The target is an OmpH family outer membrane protein from Quatrionicoccus australiensis.

Target sequence: MTVNHAAFPNPPQDISPAMQQSTPRTLALAALVALFSSTAFAEGTKIAFINSERIVREAPASILASKKIEGEFSARQAELQRSANELAEKQTYLAEKKGSLSESMLRSKESEIKDLTISFERRQREFREELQARQIEATSGILEKANEAIQRLAKKENLDMVIQDAVSVSQGVDITDRVLKLMAEE

Starting minibinder sequence: MFSLRLAFAKNEEEFRHLAFLEFVEELDEYYEENDDGEGTLSPVEFNQGFQEFYQIAKEIFERQ

Predicted starting complex, target first:
Amino acid sequence: MTVNHAAFPNPPQDISPAMQQSTPRTLALAALVALFSSTAFAEGTKIAFINSERIVREAPASILASKKIEGEFSARQAELQRSANELAEKQTYLAEKKGSLSESMLRSKESEIKDLTISFERRQREFREELQARQIEATSGILEKANEAIQRLAKKENLDMVIQDAVSVSQGVDITDRVLKLMAEE
Amino acid sequence: MFSLRLAFAKNEEEFRHLAFLEFVEELDEYYEENDDGEGTLSPVEFNQGFQEFYQIAKEIFERQ
Repeated sequence: MTVNHAAFPNPPQDISPAMQQSTPRTLALAALVALFSSTAFAEGTKIAFINSERIVREAPASILASKKIEGEFSARQAELQRSANELAEKQTYLAEKKGSLSESMLRSKESEIKDLTISFERRQREFREELQARQIEATSGILEKANEAIQRLAKKENLDMVIQDAVSVSQGVDITDRVLKLMAEE
Repeated sequence: MFSLRLAFAKNEEEFRHLAFLEFVEELDEYYEENDDGEGTLSPVEFNQGFQEFYQIAKEIFERQ
């Protein structure tokens, strides 16, 4: 008993295995596509993105600068807080004793509180202004270090441009974490 | 808002000092926008404002 259609063991004809799909026109087109693919792999412009706000906030140098500034201002902070507390206590005391003080003593205490309040408000403003100036200086230093790290990374990876303002960025373009890591190694 | 530097405070004393500096920074930003840097808090407002800011900071960073 013969099997149905056993007369041809190879029904689908792959007659000419390698050359059957290799007409001169087909080979020429495949070669042209391969050549274009090879030449089309020339490196294009490499652009990266950096979030400079994250750099200033998260850089190890920023953490250290914040701790240094805290140490520099700790005594003035304590004095400002103590001054606020003492003045608030004087105001409370005067309110409680107002009815039992002579008119001249009341005026003396009110004048003292007024003078201390003016002094406190001046010292509060001075503290804020000095702290702001110190923080601007520290931020400028952090950004300078960041620029150095960015330049090294751009050279190492052949980046043509690093931008900090973009409407949309893909995750692969954002080098912020890598810059932060590089800054941490210094 | 609160900076990452508060997360790296070593102890409660350092955390409190850093929170105070952040509170003053927020005041400075507010007065620059609203009063040409001329505004101030009274002593009572200053104490109460910092105490509220500090409590919020402790909650955000889960400090005791």

All structures and binding outcomes here are computed predictions, not laboratory measurements.

## Variant 1

Does P43→W, in the binder's second helix, favor or disfavor binding? It strongly disfavors predicted binding. The proline rests against target A84, L87 and F120, whereas the tryptophan variant cannot be placed with confidence. The large ring probably overfills this nonpolar site. The starting sequence remains the working design.

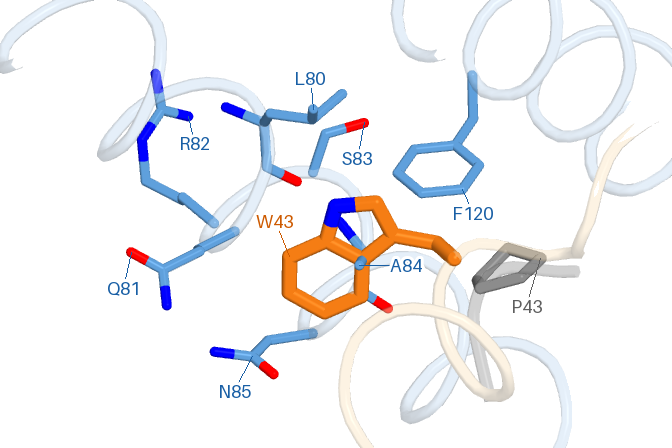
P43→W laid onto the earlier pose near target L80, A84 and F120, with the old side chain gray, the new one orange and target residues blue. The close-ups each come from a single predicted structure, whose polar contacts are dashed; the discussion ignores those that don't recur across predictions.

## Variant 2

Is L21→V/Y31→Q, in the first helix, an affinity gain? No, predicted affinity falls sharply. Binder L21 sits among target I69, E70, F127 and L131, and Y31 lies against target R128. With both replaced, no reliable pose emerges. Lost nonpolar surface is a plausible cause, though neither change is tested alone.

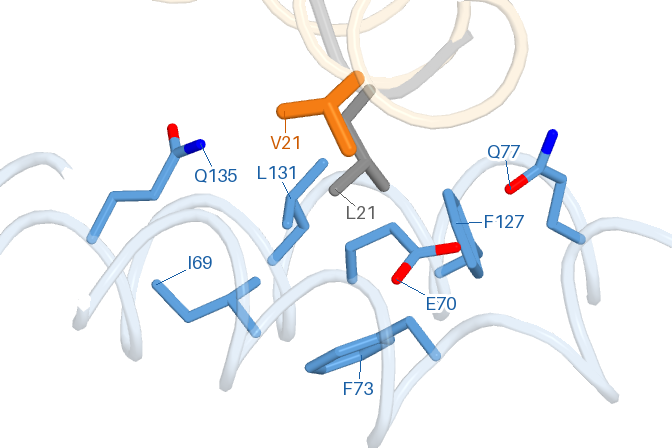
L21→V among target I69, E70, F127 and L131.

## Variant 3

Is R5→Y, in the binder's opening loop, bad news for binding? No, the prediction is good news. Arginine hydrogen-bonds to target S66; tyrosine instead lies against target I63, S66 and K67, and binder M1 and F2 gain contacts. Broader packing may outweigh the lost bond. This becomes the working design.

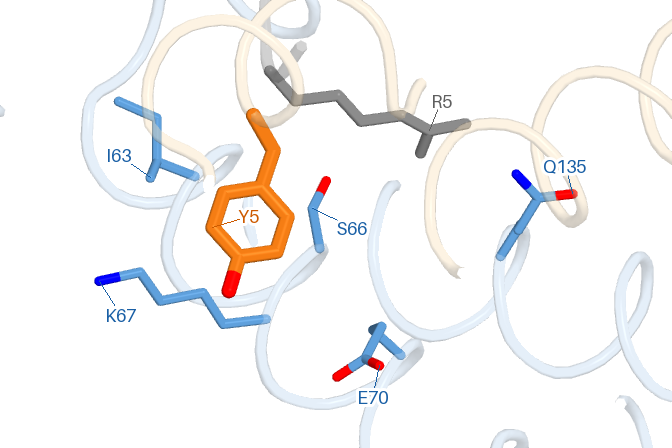
R5→Y beside target I63, S66 and K67.

## Variant 4

Is E38→D/T40→A, in the loop between the helices, a weaker or stronger partner? Stronger, the model suggests. E38 only grazes target R125 in the working design, while D38 makes a backbone hydrogen bond with it. A40 keeps threonine's contact with target E121 but loses Q124. Shorter side chains may let the loop settle better, and both changes are carried forward.

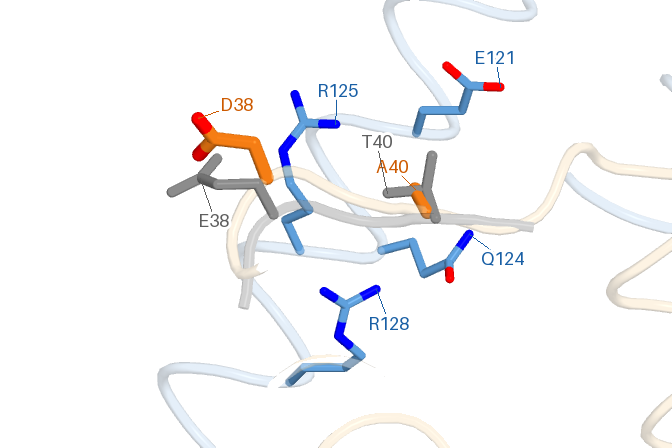
E38→D/T40→A near target E121, Q124 and R125.

## Variant 5

What follows for target engagement from L4→E, in the opening loop? Probably no change. Leucine touches target E58 and I63, whereas glutamate forms a salt bridge with target R57. The charge pair may merely repay the lost packing, and L4 stays.

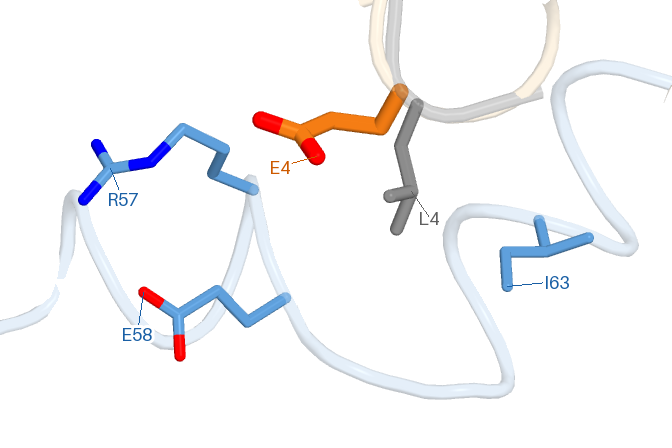
L4→E near target R57, E58 and I63.

## Variant 6

What does H17→L/E22→R/V24→M, in the first helix, do to affinity? It raises predicted affinity. L17 gives up histidine's hydrogen bond to target E70 but lies along E70, S74 and Q77. M24 keeps valine's contacts with target F127 and R128, exchanging L131 for Q124. Position 22 has no lasting contact either way. Better nonpolar fit may explain the gain, but the credit cannot be divided. All three enter the working design.

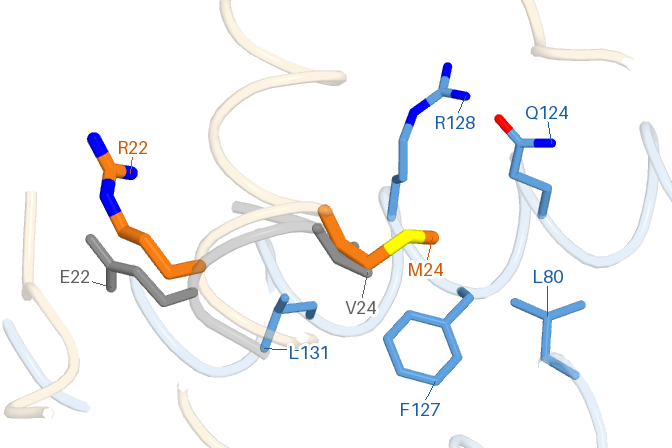
V24→M and E22→R, with target Q124, F127, R128 and L131.

## Variant 7

Does R16→N/L27→Y, in the first helix, favor or disfavor binding? It heavily disfavors binding in the model. R16 only brushes target Q81, and N16 likewise Q77. Tyrosine leans on target R128, which leucine scarcely reaches, but binder D28 loses its contact with R128 and its hydrogen bond to target Q132. The new packing may come at a neighbor's expense, and the pair is dropped.

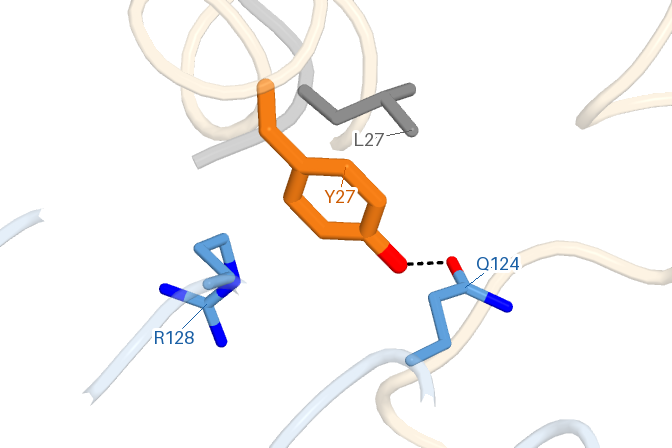
L27→Y beside target Q124 and R128.

## Variant 8

Is R16→N alone an affinity gain? No, computed affinity drops steeply. The binder adopts a different pose, with N16 against target R57 and making a backbone hydrogen bond with S66, away from arginine's place near Q81. This change could therefore account for the previous loss without L27→Y.

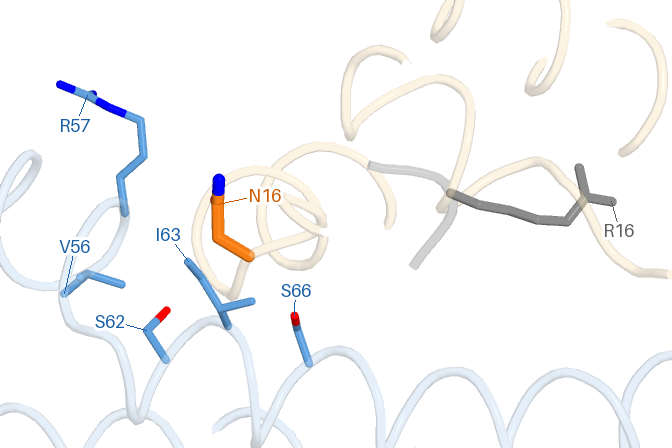
R16→N, with the old binder laid onto the new pose, near target R57, S62 and S66.

## Variant 9

Is R16→H bad news for binding? Yes, very bad news in the prediction, which finds no dependable pose. Arginine's faint contact with target Q81 does not explain why both replacements fare so poorly. It may support the binder's own helix or charge balance, and it stays.

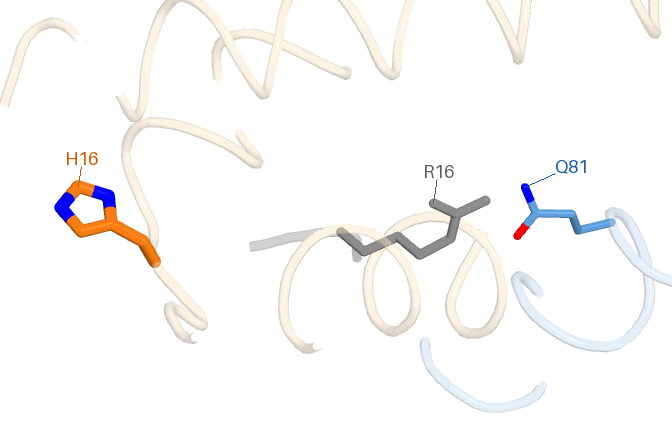
R16→H laid onto the earlier pose near target Q81.

## Variant 10

Is F46→H, in the second helix, a weaker or stronger partner? Apparently neither, by prediction. Phenylalanine presses against target F120 and Q124. Histidine retains the F120 contact and hydrogen-bonds to target Q81 and Q124. A polar ring seems an even trade where aromatic and amide side chains meet. F46 is retained.

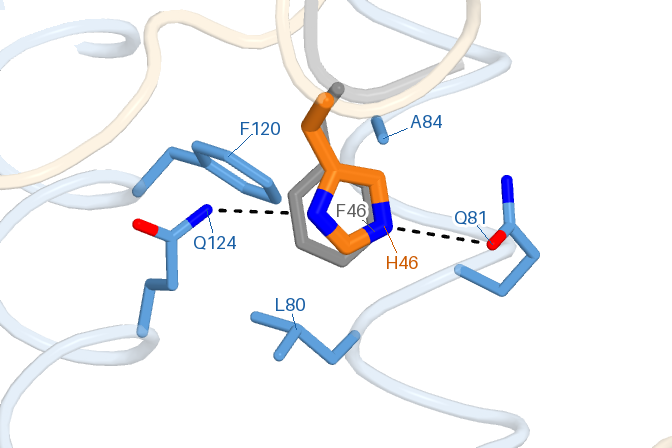
F46→H among target Q81, F120 and Q124.

## Variant 11

What follows for engagement from Y5→R, which restores the original residue? Probably stronger engagement. Tyrosine by now lies against target R57 and hydrogen-bonds to S62. Arginine also lies against R57 but bonds to its backbone, and binder L21 regains contact with target E70. The loop sits differently than in variant 3, which may be why the preference reverses. R5 returns to the working design.

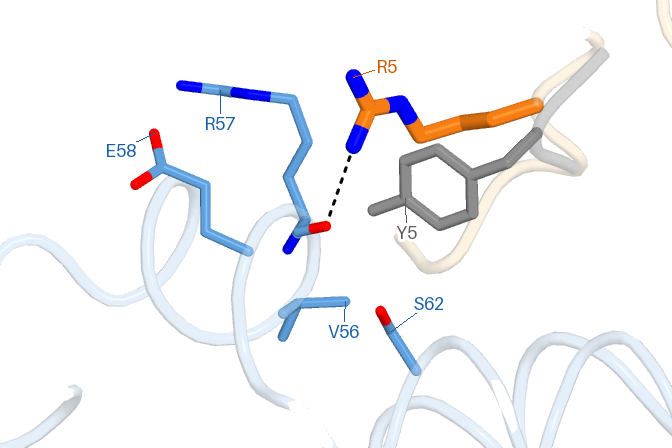
Y5→R near target R57 and S62.

## Variant 12

What does L18→I/L41→K/F50→V, spanning both helices and their connecting loop, do to affinity? It greatly lowers predicted affinity. I18 loses leucine's contact with target E70, K41 keeps the backbone hydrogen bond with target Q124, and V50 touches target Q77 as well as phenylalanine's partner Q81. The pose shifts, and binder F2 loses backbone bonds with target Q135 and T139. No single change can be blamed, and none is kept.

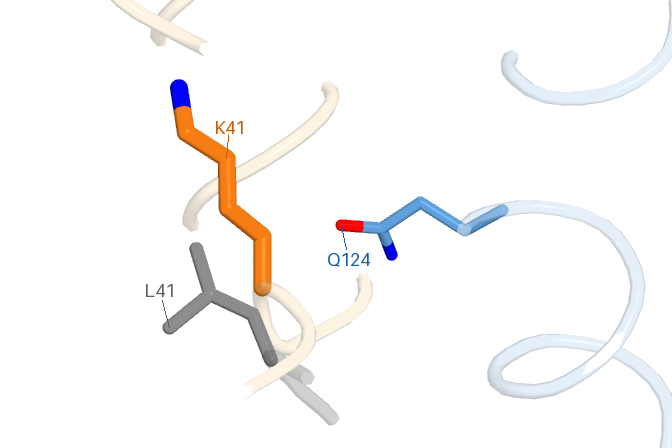
L41→K beside target Q124.

## Variant 13

Does E32→H, in the first helix, favor or disfavor binding? It markedly disfavors modelled binding. Glutamate hydrogen-bonds to target Q132, and with histidine the pose becomes uncertain. The shorter, largely neutral side chain may be unable to replace that bond, so E32 stays.

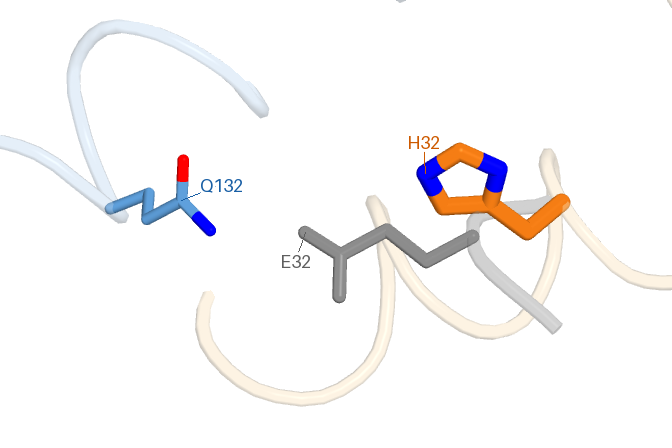
E32→H laid onto the earlier pose near target Q132.

## Variant 14

Is G37→N, in the connecting loop, an affinity gain? No, predicted affinity is essentially unchanged. Both residues only skim target R125 and R128, so the added side chain seems to find little to do. Glycine stays.

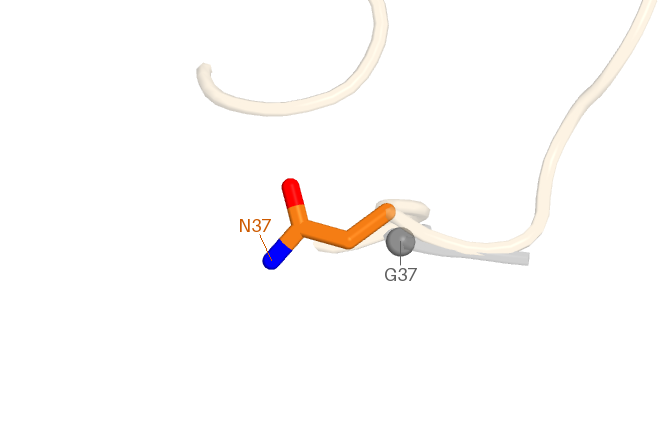
G37→N, with no target residue close enough to be drawn.

## Variant 15

Is F46→M bad news for binding? Yes, the model predicts a large loss. Methionine touches target L80, F120 and Q124, just as phenylalanine now does, while distant binder F2 loses target V56 and S62. The local contacts do not explain the result. Since histidine is tolerated, a flat, rigid ring may matter more here than nonpolar character. F46 stays.

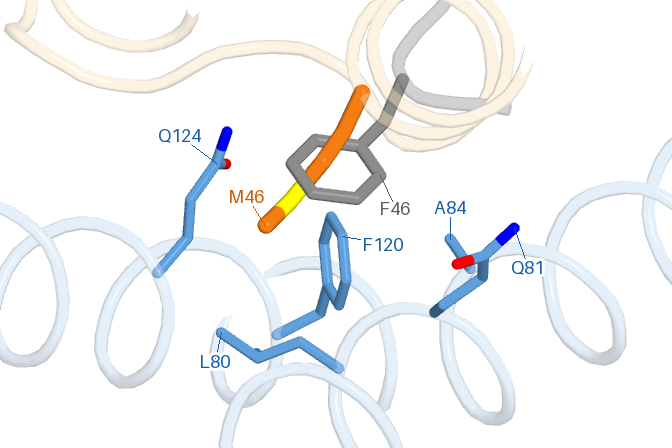
F46→M among target L80, F120 and Q124.

## Variant 16

Is L21→I/E25→Y, in the first helix, a weaker or stronger partner? Much weaker, the prediction indicates. Isoleucine keeps target E70 and L131 but loses leucine's contacts with F73 and F127. Tyrosine touches target Q135 without glutamate's hydrogen bond. As with valine earlier, branching near the backbone may fit position 21 poorly, but again a second change clouds the cause. Both are dropped.

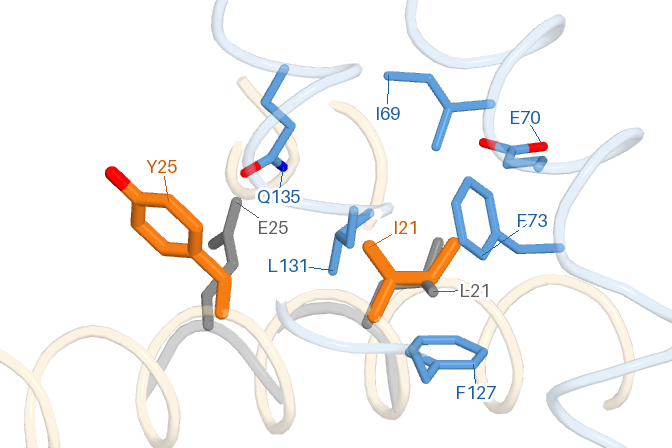
L21→I/E25→Y near target F73, F127, L131 and Q135.

## Variant 17

What follows for engagement from E14→D, early in the first helix? Probably no change. Both acids form a salt bridge with target K67 and sit near the like-charged E70, though only glutamate packs against it. Charge seems to count for more than length, and E14 stays.

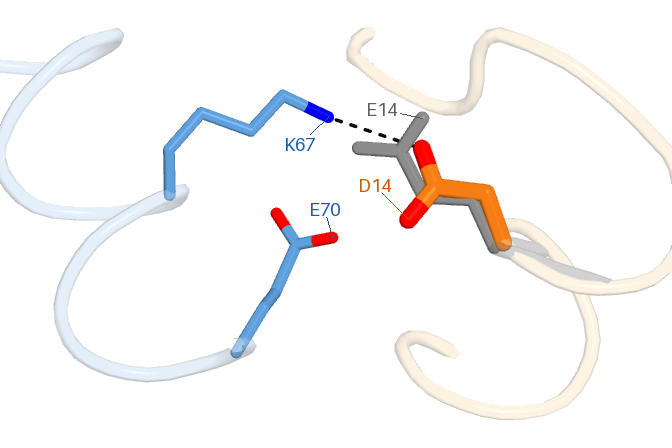
E14→D beside target K67 and E70.

## Variant 18

What does S42→R, just before the second helix, do to affinity? Nothing meaningful; predicted affinity holds steady. Both residues make only glancing contact with target F120 and E121, and arginine forms no salt bridge with the latter. Serine stays.

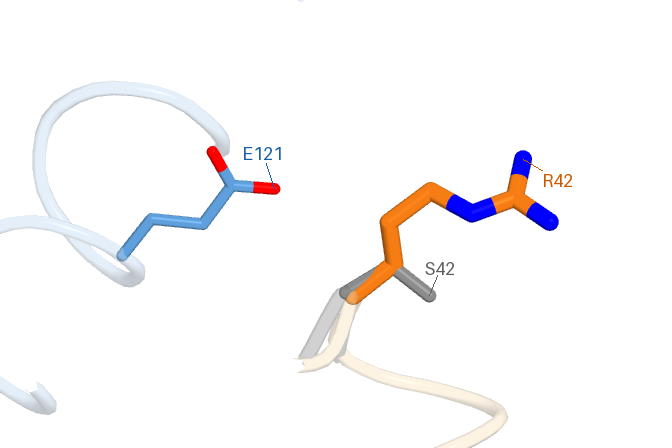
S42→R near target E121.

## The resulting design

The best design is variant 11, which differs from the start by H17→L/E22→R/V24→M/E38→D/T40→A. It has a confidently modelled interface and is predicted to bind far better than the starting sequence.

Final sequence: MFSLRLAFAKNEEEFRLLAFLRFMEELDEYYEENDDGDGALSPVEFNQGFQEFYQIAKEIFERQ

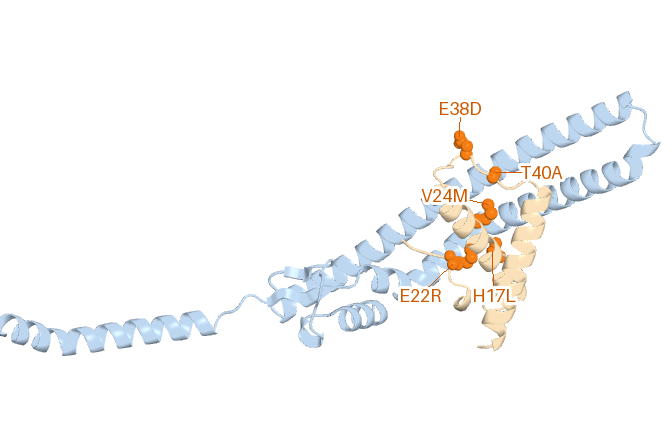
The whole final complex, with the target pale blue, the binder pale orange and side chains that differ from the start as orange spheres.

## What this target wants

The predictions favor nonpolar side chains laid along the target's helices. Binder L21 meets target F73, F127 and L131, flanked by L17, F20 and M24. Compact P43 and a ring at 46 cover target F120. In the opening loop, F2 nestles among target V56, I69, A138 and I142, though it is never varied.

Around this packing, the predictions favor an acid at binder position 14 for target K67, and hydrogen-bonding E25 and E32 for target Q135 and Q132. The connecting loop fares well with short D38 and A40, and bonds through backbone to target Q124, R125 and R128. The preference at binder position 5 depends on context, ending with arginine against target R57.

The changes to avoid, by these predictions, are tryptophan at 43, methionine at 46, histidine at 32, and asparagine or histidine at 16, even though R16 hardly contacts the target. Valine and isoleucine at 21 are suspect, although tested only alongside other changes. Binder positions 4, 37 and 42 tolerate the replacements tried but gain nothing from them.